User: What chemical problem does this site pose? The target is a cupin domain-containing protein from Agromyces, and the binder is a nanobody.

Target: MSSRFQIIATDEAHLREVMPCEDGEVRSRRVFALDGVSLVLISLGRGAVMRDHTARAPILIRGVSGRSVVTIGDERVDLAVGALVQLDAGVPHAVEAIGPAQLLLTVLGSARAHTREVGRKHGDAEASDAEASVAEAPATEASTAPADAR

Starting nanobody: EVQLVESGGGLVQAGDSLRLSCTASGRIFSEGIFAWFRQAPGKEREFVSVINAEIGYADYADSVRGRFSISADSAKNTVYLQMNSLKPEDTAVYYCAVDTENYFNYYTPEGRYDHWGQGTQVTVSS

Backbone model:
């Protein structure tokens, strides 16, 4: 029963035990969603790869367990426990697990929950790269009747 | 009980565009990972594209990357495959599939996908 707060987890062990993953595989589980913000746990088996892709919303990537690497252009960032990286919408990146690992992804402006208007600046950055990869997004785009609300 | 309904197939000419749709129940849509596969006559079924809409992840077979785009519309519980610059080699029956265990990288074996549509024919003439 929600009142004014929600406890999602009290430690990393709680987050780690619910989602086994085989070598090479990647799984996800949403652990929280409210008004355009989602927290998603991602489990990666040893050697698993999320090939180069972009997100339609800004994200934060936090290392929860194990070790993986995020590659952003020529930059390689070690995602050990406690690492935290922020990416703007549309930034291409890839993830590779060194051994079994978990990441906690925070998605801001998720179409799945509820879309908030961000303002219609010249969001030029989300142009042509999206053609190959990204889930449909926010209501604030174009003619959007569909928003994203999911 | 769980049904995936594909639509949008047809006969087009090389260079044309076509958009396929896959509609699912609301629960399956919100919890599942969706993929498109295709099977040309005499060939094995092959991966085309996968989407994890929740985190904004999509991936593609190399043969369609840059030409095909996968997306989702949560208001309609529908996943789309936009196919541009179609070639005769894209002729196939296209299948929508969902994995409710949320495995989502491009080499997830098709045996992980636990629900499949009946398929929709796409024919590209030169």
């Amino acid at each position: 029963m929600s009142s004014r707060f929600q406890i999602i987890a009290t430690d990393e062990a709680h987050l780690r035990e619910v989602m086994p993953c085989e070598d090479g595989e990647v799984r996800s589980r949403r652990v929280f969603a409210l008004d355009g913000v989602s927290l998603v746990l991602i489990s990666l088996g040893r050697g698993a790869v999320m090939r180069d892709h972009t997100a339609r919303a800004p994200i934060l990537i936090r290392g929860v367990s194990g070790r993986s690497v995020v590659t952003i252009g020529d930059e390689r960032v070690d995602l050990a426990v406690g690492a935290l990286v922020q990416l703007d919408a549309g930034v291409p990146h890839a993830v590779e697990a060194i051994g079994p690992a978990q990441l906690l992804l925070t998605v801001l402006g998720s179409a799945r929950a509820h879309t908030r208007e961000v303002g219609r600046k010249h969001g030029d950055a989300e142009a042509s790269d999206a053609e190959a990869s990204v889930a449909e997004a926010p209501a604030t785009e174009a003619s959007t009747a569909p928003a994203d609300a999911r | 009980e769980v049904q995936l309904v594909e639509s949008g197939g047809g006969l087009v000419q090389a260079g044309d565009s076509l958009r396929l749709s896959c509609t699912a129940s609301g629960r399956i849509f919100s919890e599942g990972i969706f993929a498109w596969f295709r099977q040309a006559p005499g060939k094995e079924r092959e991966f085309v594209s996968v989407i994890n809409a929740e985190i904004g992840y999509a991936d593609y077979a190399d043969s369609v990357r840059g030409r095909f785009s996968i997306s989702a519309d949560s208001a309609k519980n529908t996943v789309y495959l936009q196919m541009n610059s179609l070639k005769p080699e894209d002729t196939a029956v296209y299948y929508c599939a969902v994995d409710t265990e949320n495995y989502f990288n491009y080499y997830t074996p098709e045996g992980r996908y636990d629900h499949w549509g009946q398929g929709t024919q796409v024919t590209v003439s030169s």

Model: The binder has to accommodate charged and hydrophobic surfaces side by side. Target strands present R27 and R30 along with V26, V40, M50 and L105, while loops add E25 and R51. The starting nanobody meets them mainly through CDR2 and CDR3. Numbering is sequential along each chain, with no antibody scheme. The structures and outcomes here are all predictions, with no measured affinities behind them.

User: What happens with A58T in the binder's CDR2 and R112Y in CDR3?

Model: The pair scores far below the starting design. Binder R112 forms a salt bridge with target E25, whereas tyrosine finds no steady partner. Position 58 only grazes target H53 either way. The pose shifts, and binder D62 loses its salt bridge with target R51. The missing charge pairs may matter, but this design cannot separate the two mutations.

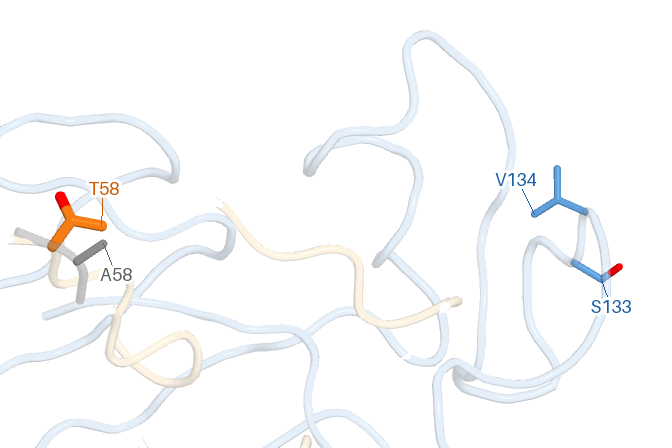
A58T is shown near target S133 and V134, with the old side chain gray, the new one orange and target residues blue. Throughout, dashed lines are the polar contacts of just the one model drawn; only those that persist from model to model count as bonds in the text.

User: How does N105I in CDR3 fare?

Model: It is strongly disfavored by the calculation. Binder N105 hydrogen-bonds to the backbone of target G24 and lies against V26. Isoleucine has no polar side-chain group to make that bond, though the variant yields no reliable pose to inspect.

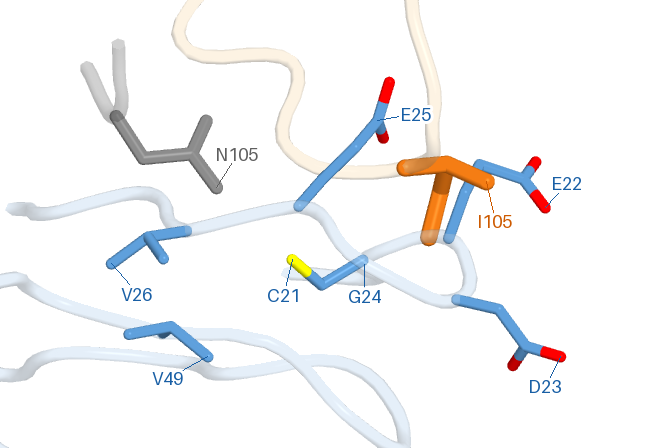
N105I is overlaid on the earlier pose, near target G24, E25, V26 and V49.

User: And N105Y at the same position?

Model: This also scores far below the start, again without a dependable pose. Tyrosine can hydrogen-bond, but its hydroxyl sits at the end of a bulky ring. Both results suggest that the backbone of target G24 calls for a short polar partner.

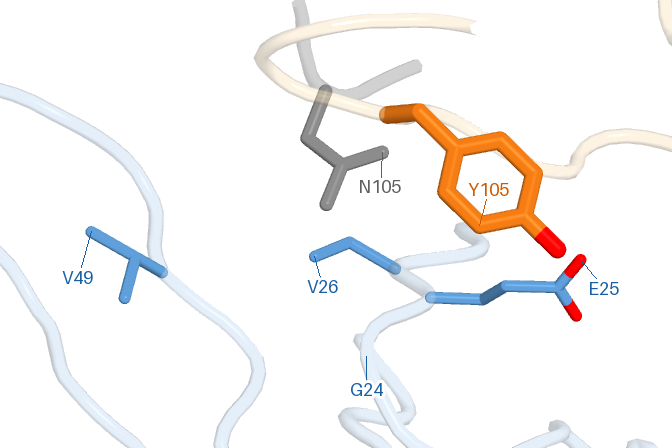
N105Y is placed on the earlier pose beside target G24, E25, V26 and V49.

User: What about I55M in CDR2?

Model: The mutation is computed to be highly unfavorable. Binder I55 nestles against target V40 and L105, and with methionine the complex cannot be placed with confidence. Both residues are hydrophobic, so I infer that this patch suits isoleucine's compact, branched shape better than a flexible chain.

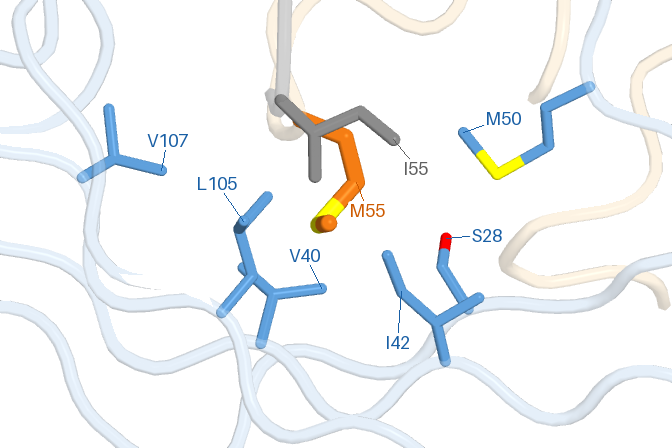
I55M is overlaid on the earlier pose among target V40, I42, M50 and L105.

User: Suppose A53G in CDR2 is combined with Y103R in CDR3.

Model: That design scores well below the start, by a large margin. Binder Y103 rests on target E25 and R27, while arginine merely brushes R27 and S28. The pose moves, and binder N105 loses its bond to target G24. Position 53 has no steady contact before or after, but glycine could loosen the loop, so either mutation may contribute.

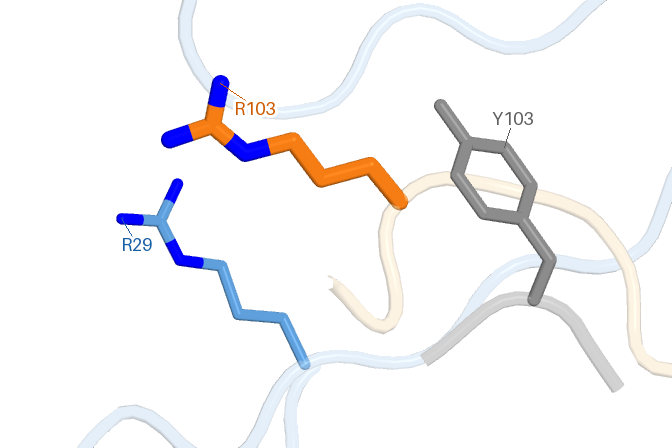
Y103R appears near target R29, with the old binder laid onto the new pose.

User: What does S30V in CDR1 do?

Model: The calculation strongly disfavors it. Binder S30 just skims target R30, and valine has no lasting contact. The pose shifts, breaking the salt bridge from binder D62 to target R51 and bringing binder R112 close to the like-charged target R27. The local contacts do not explain so large an effect.

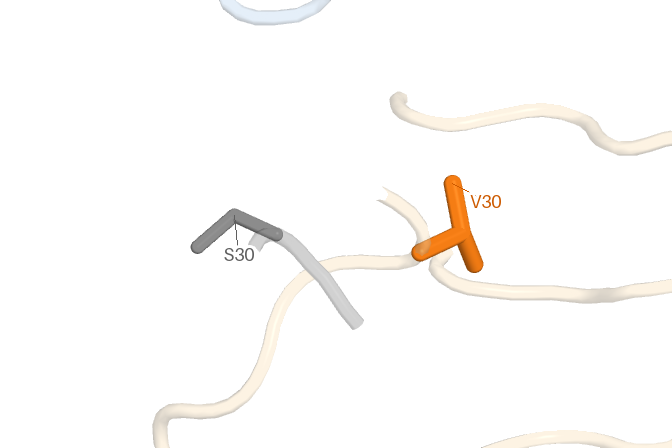
S30V is shown with the old binder on the new pose and no target residue near enough to draw.

User: How about I51V in CDR2 together with E101W in CDR3?

Model: Together they are computed to be very unfavorable. Binder E101 holds target R27 through a salt bridge and a backbone hydrogen bond, while I51 makes no steady target contact. Replacing the acid with tryptophan is a plausible cause, but there is no trustworthy pose, and I51V could affect the nanobody's own packing.

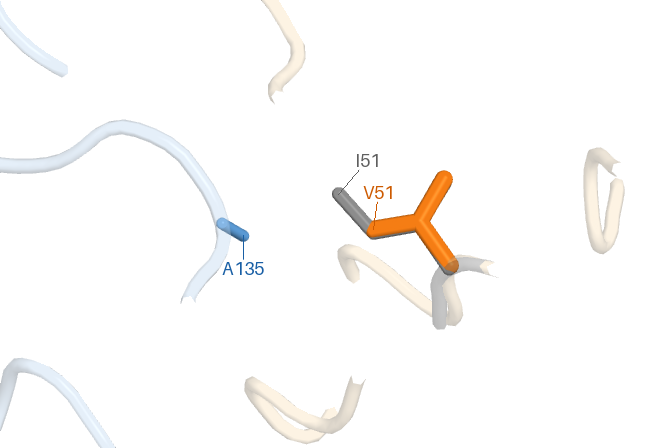
I51V is overlaid on the earlier pose near target A135.

User: What comes of N102I in CDR3?

Model: It scores far below the starting design. Binder N102 pairs backbone to backbone with target S28, and its side chain also bonds to that residue's backbone. With isoleucine, the nanobody adopts a different pose and position 102 has no steady contact. Branching close to the backbone may interfere with the pairing.

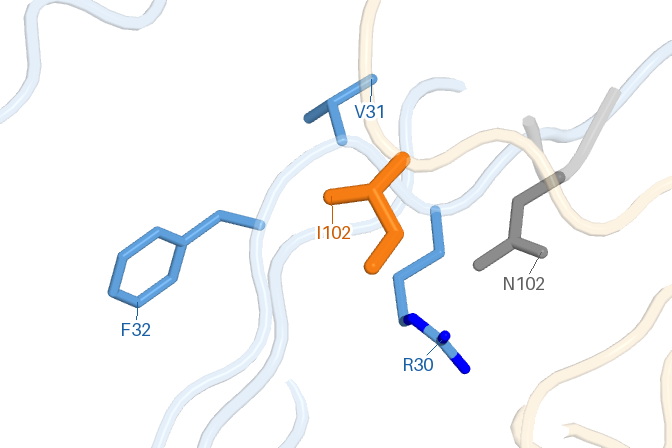
N102I is drawn near target R30, V31 and F32, with the old binder laid onto the new pose.

User: And N102K?

Model: This is favored by the calculation and becomes the best design so far. In a shifted pose, lysine keeps the backbone pairing with target S28 and trades asparagine's side-chain hydrogen bond for packing against S28. It forms no salt bridge, so the benefit may come from its long, unbranched chain lying along the strand.

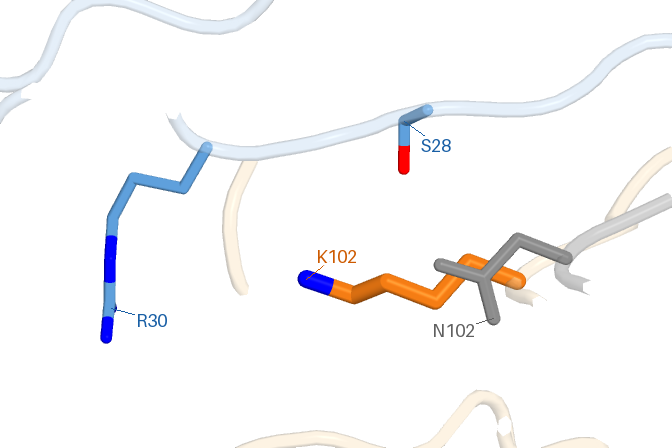
N102K is shown beside target S28 and R30.

User: With K102 retained, what do G56D and A58T in CDR2 do?

Model: The pair scores above the N102K design, and both mutations carry forward. Binder G56 only grazes target H53, T54 and A55. Aspartate packs against A55 and R56, forms a salt bridge with R56 and hydrogen-bonds to its backbone. The pose adjusts, and binder Y57 gains a bond to the backbone of target R51. T58 still hardly reaches target H53. The contacts point toward D56, although neither mutation is tested alone.

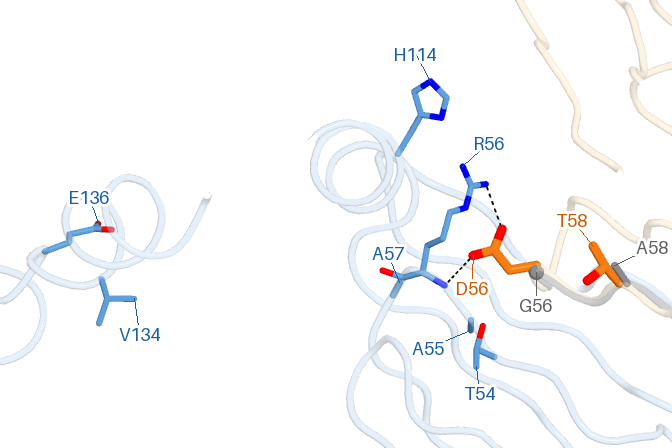
G56D and A58T are shown with target residues including T54, A55, R56 and A57.

User: On that background, what about S30D in CDR1 with Y103R in CDR3?

Model: They are disfavored relative to the best design so far. Binder Y103 now hydrogen-bonds to target R27 and the backbone of P20, besides resting on E25 and R27. Arginine gains a salt bridge with E25, but gives up those hydrogen bonds and puts a positive charge beside R27. That looks like a poor trade, though S30D, with no steady contact before or after, may share the cost.

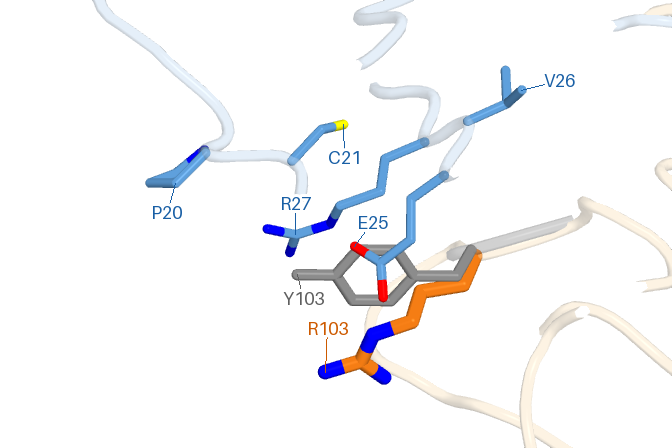
Y103R is shown among target P20, E25, V26 and R27.

User: What if R112Y is the only new mutation?

Model: It scores far below the best design so far. Tyrosine hydrogen-bonds to target E25 and packs against it, but the salt bridge is gone. Binder Y103 also loses its bond to target R27, and Y107 its packing on G24. A neutral partner apparently cannot replace the positive charge here.

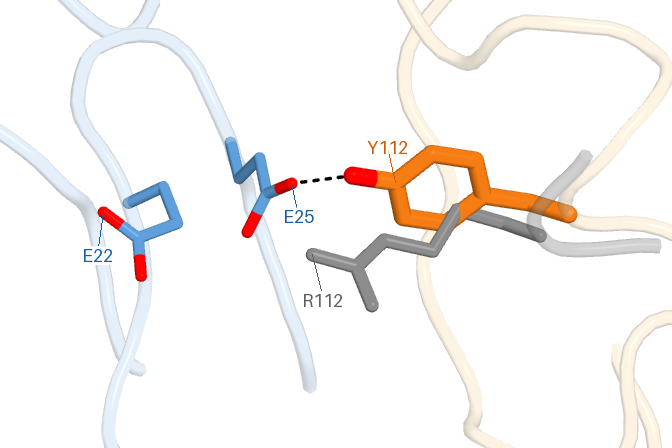
R112Y is shown near target E22 and E25.

User: How does E54L in CDR2 compare?

Model: It is computed to be much less favorable. Binder E54 lies against target R30 and forms a salt bridge with it. Leucine packs against R30 and V40 in a shifted pose, but cannot balance the arginine's charge. Hydrophobic contact seems a poor substitute for that pairing.

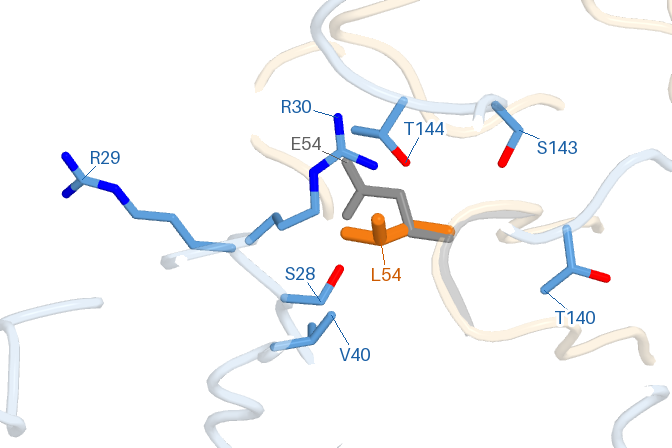
E54L appears near target S28, R30 and V40, with the old binder laid onto the new pose.

User: Returning to CDR3, what does K102S do?

Model: Serine is heavily disfavored by the calculation. It keeps the backbone pairing with target S28, adds an asparagine-like bond to that backbone and touches R29, but lacks lysine's packing on S28. As the pose shifts, binder E101 loses its salt bridge to target R27, and Y103 its bonds to P20 and R27. Across the four residues tried, lysine's long chain seems best at keeping this loop seated.

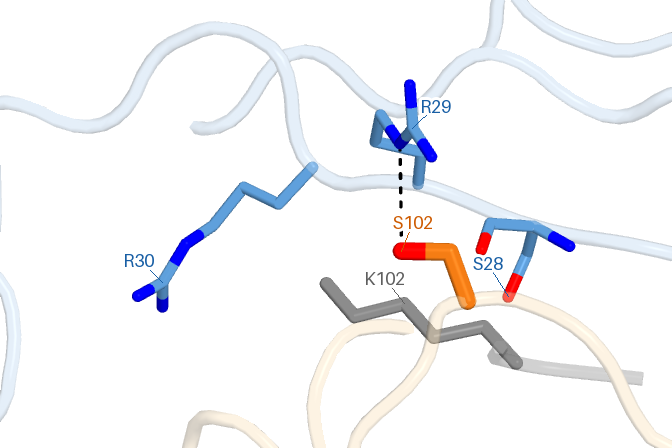
K102S is shown beside target S28, R29 and R30.

User: And E31D in CDR1?

Model: It scores about level with the best design so far and is not carried forward. Neither acid makes steady contact with the target, which fits the lack of effect from shortening the side chain.

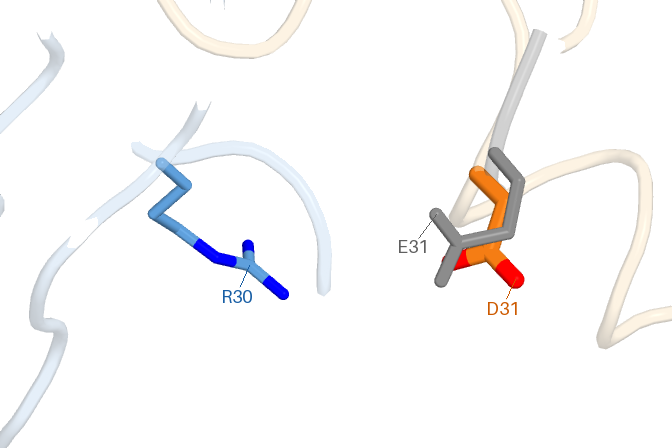
E31D is shown near target R30.

User: What happens with F104Y in CDR3?

Model: The mutation is computed to be strongly unfavorable. Binder F104 packs against target V26, R27, S28 and M50, and pairs its backbone with V26. Tyrosine keeps the packing but loses the backbone bond. Binder Y57 and Y103 also lose their bonds to the backbones of target R51 and P20. The added hydroxyl may not fit without displacing the ring and its loop.

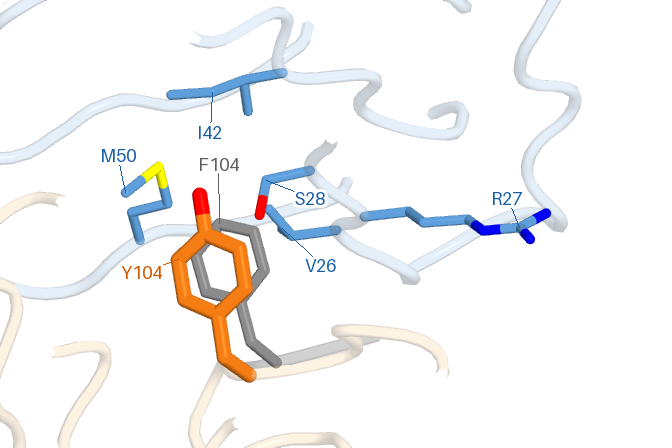
F104Y is shown among target V26, R27, S28, I42 and M50.

User: What about F104Y together with R112A, also in CDR3?

Model: That combination scores far below the best design so far, and no credible pose emerges. It alters the ring that sits against target V26 and M50 and removes the charge that pairs with E25. Since F104Y is already costly alone, the share due to R112A is unknown.

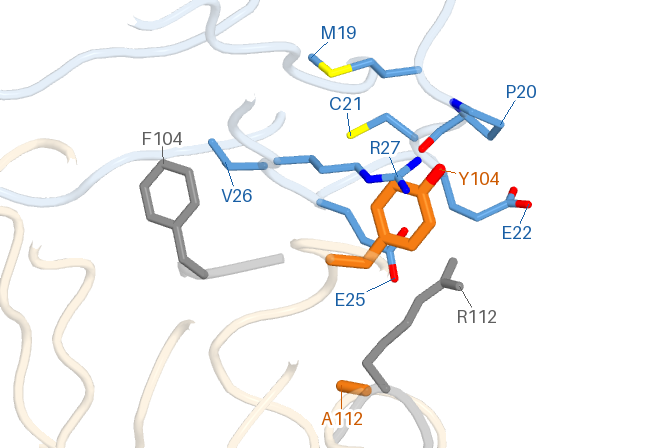
F104Y and R112A are overlaid on the earlier pose near target P20, E22, E25, V26 and R27.

User: Which design is best overall?

Model: The one carrying G56D, A58T and N102K. It scores far above the start, and its interface is predicted with confidence.

Its sequence: EVQLVESGGGLVQAGDSLRLSCTASGRIFSEGIFAWFRQAPGKEREFVSVINAEIDYTDYADSVRGRFSISADSAKNTVYLQMNSLKPEDTAVYYCAVDTEKYFNYYTPEGRYDHWGQGTQVTVSS

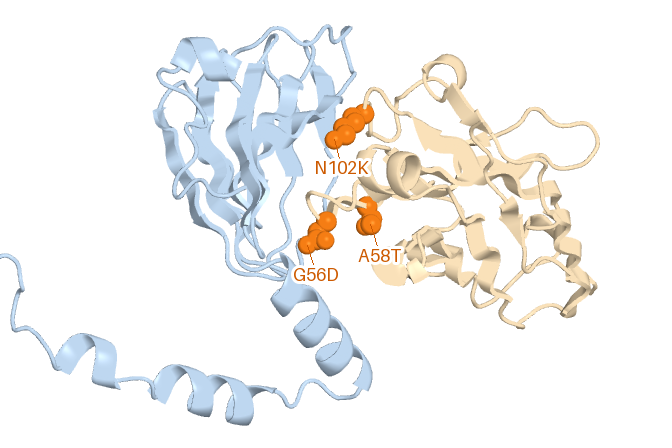
The whole final complex shows the target in pale blue, the binder in pale orange and the side chains that differ from the start as orange spheres.

User: So what does this target want from a binder?

Model: The predictions favor a CDR3 that pairs its backbone with target V26 and S28, using phenylalanine at binder position 104 and a long lysine at 102. Beside them, they favor a short polar N105 against the backbone of target G24, and branched, hydrophobic I55 on target V40 and L105.

Around this core they favor complementary charges, with binder E54 facing target R30 and R112 facing E25. The best design also sets binder D56 against target R56, E101 against R27, and Y103 across E25 and R27, though those positions were changed only in combinations. Binder D59 and D62 pair with target R51 but were never varied.

The calculations argue against trading salt bridges for neutral packing, adding a hydroxyl at 104, putting a hydrophobic or bulky side chain at 105, or using a branched or very short one at 102. Even at the edge of the interface, a change such as S30V can unsettle the modelled pose.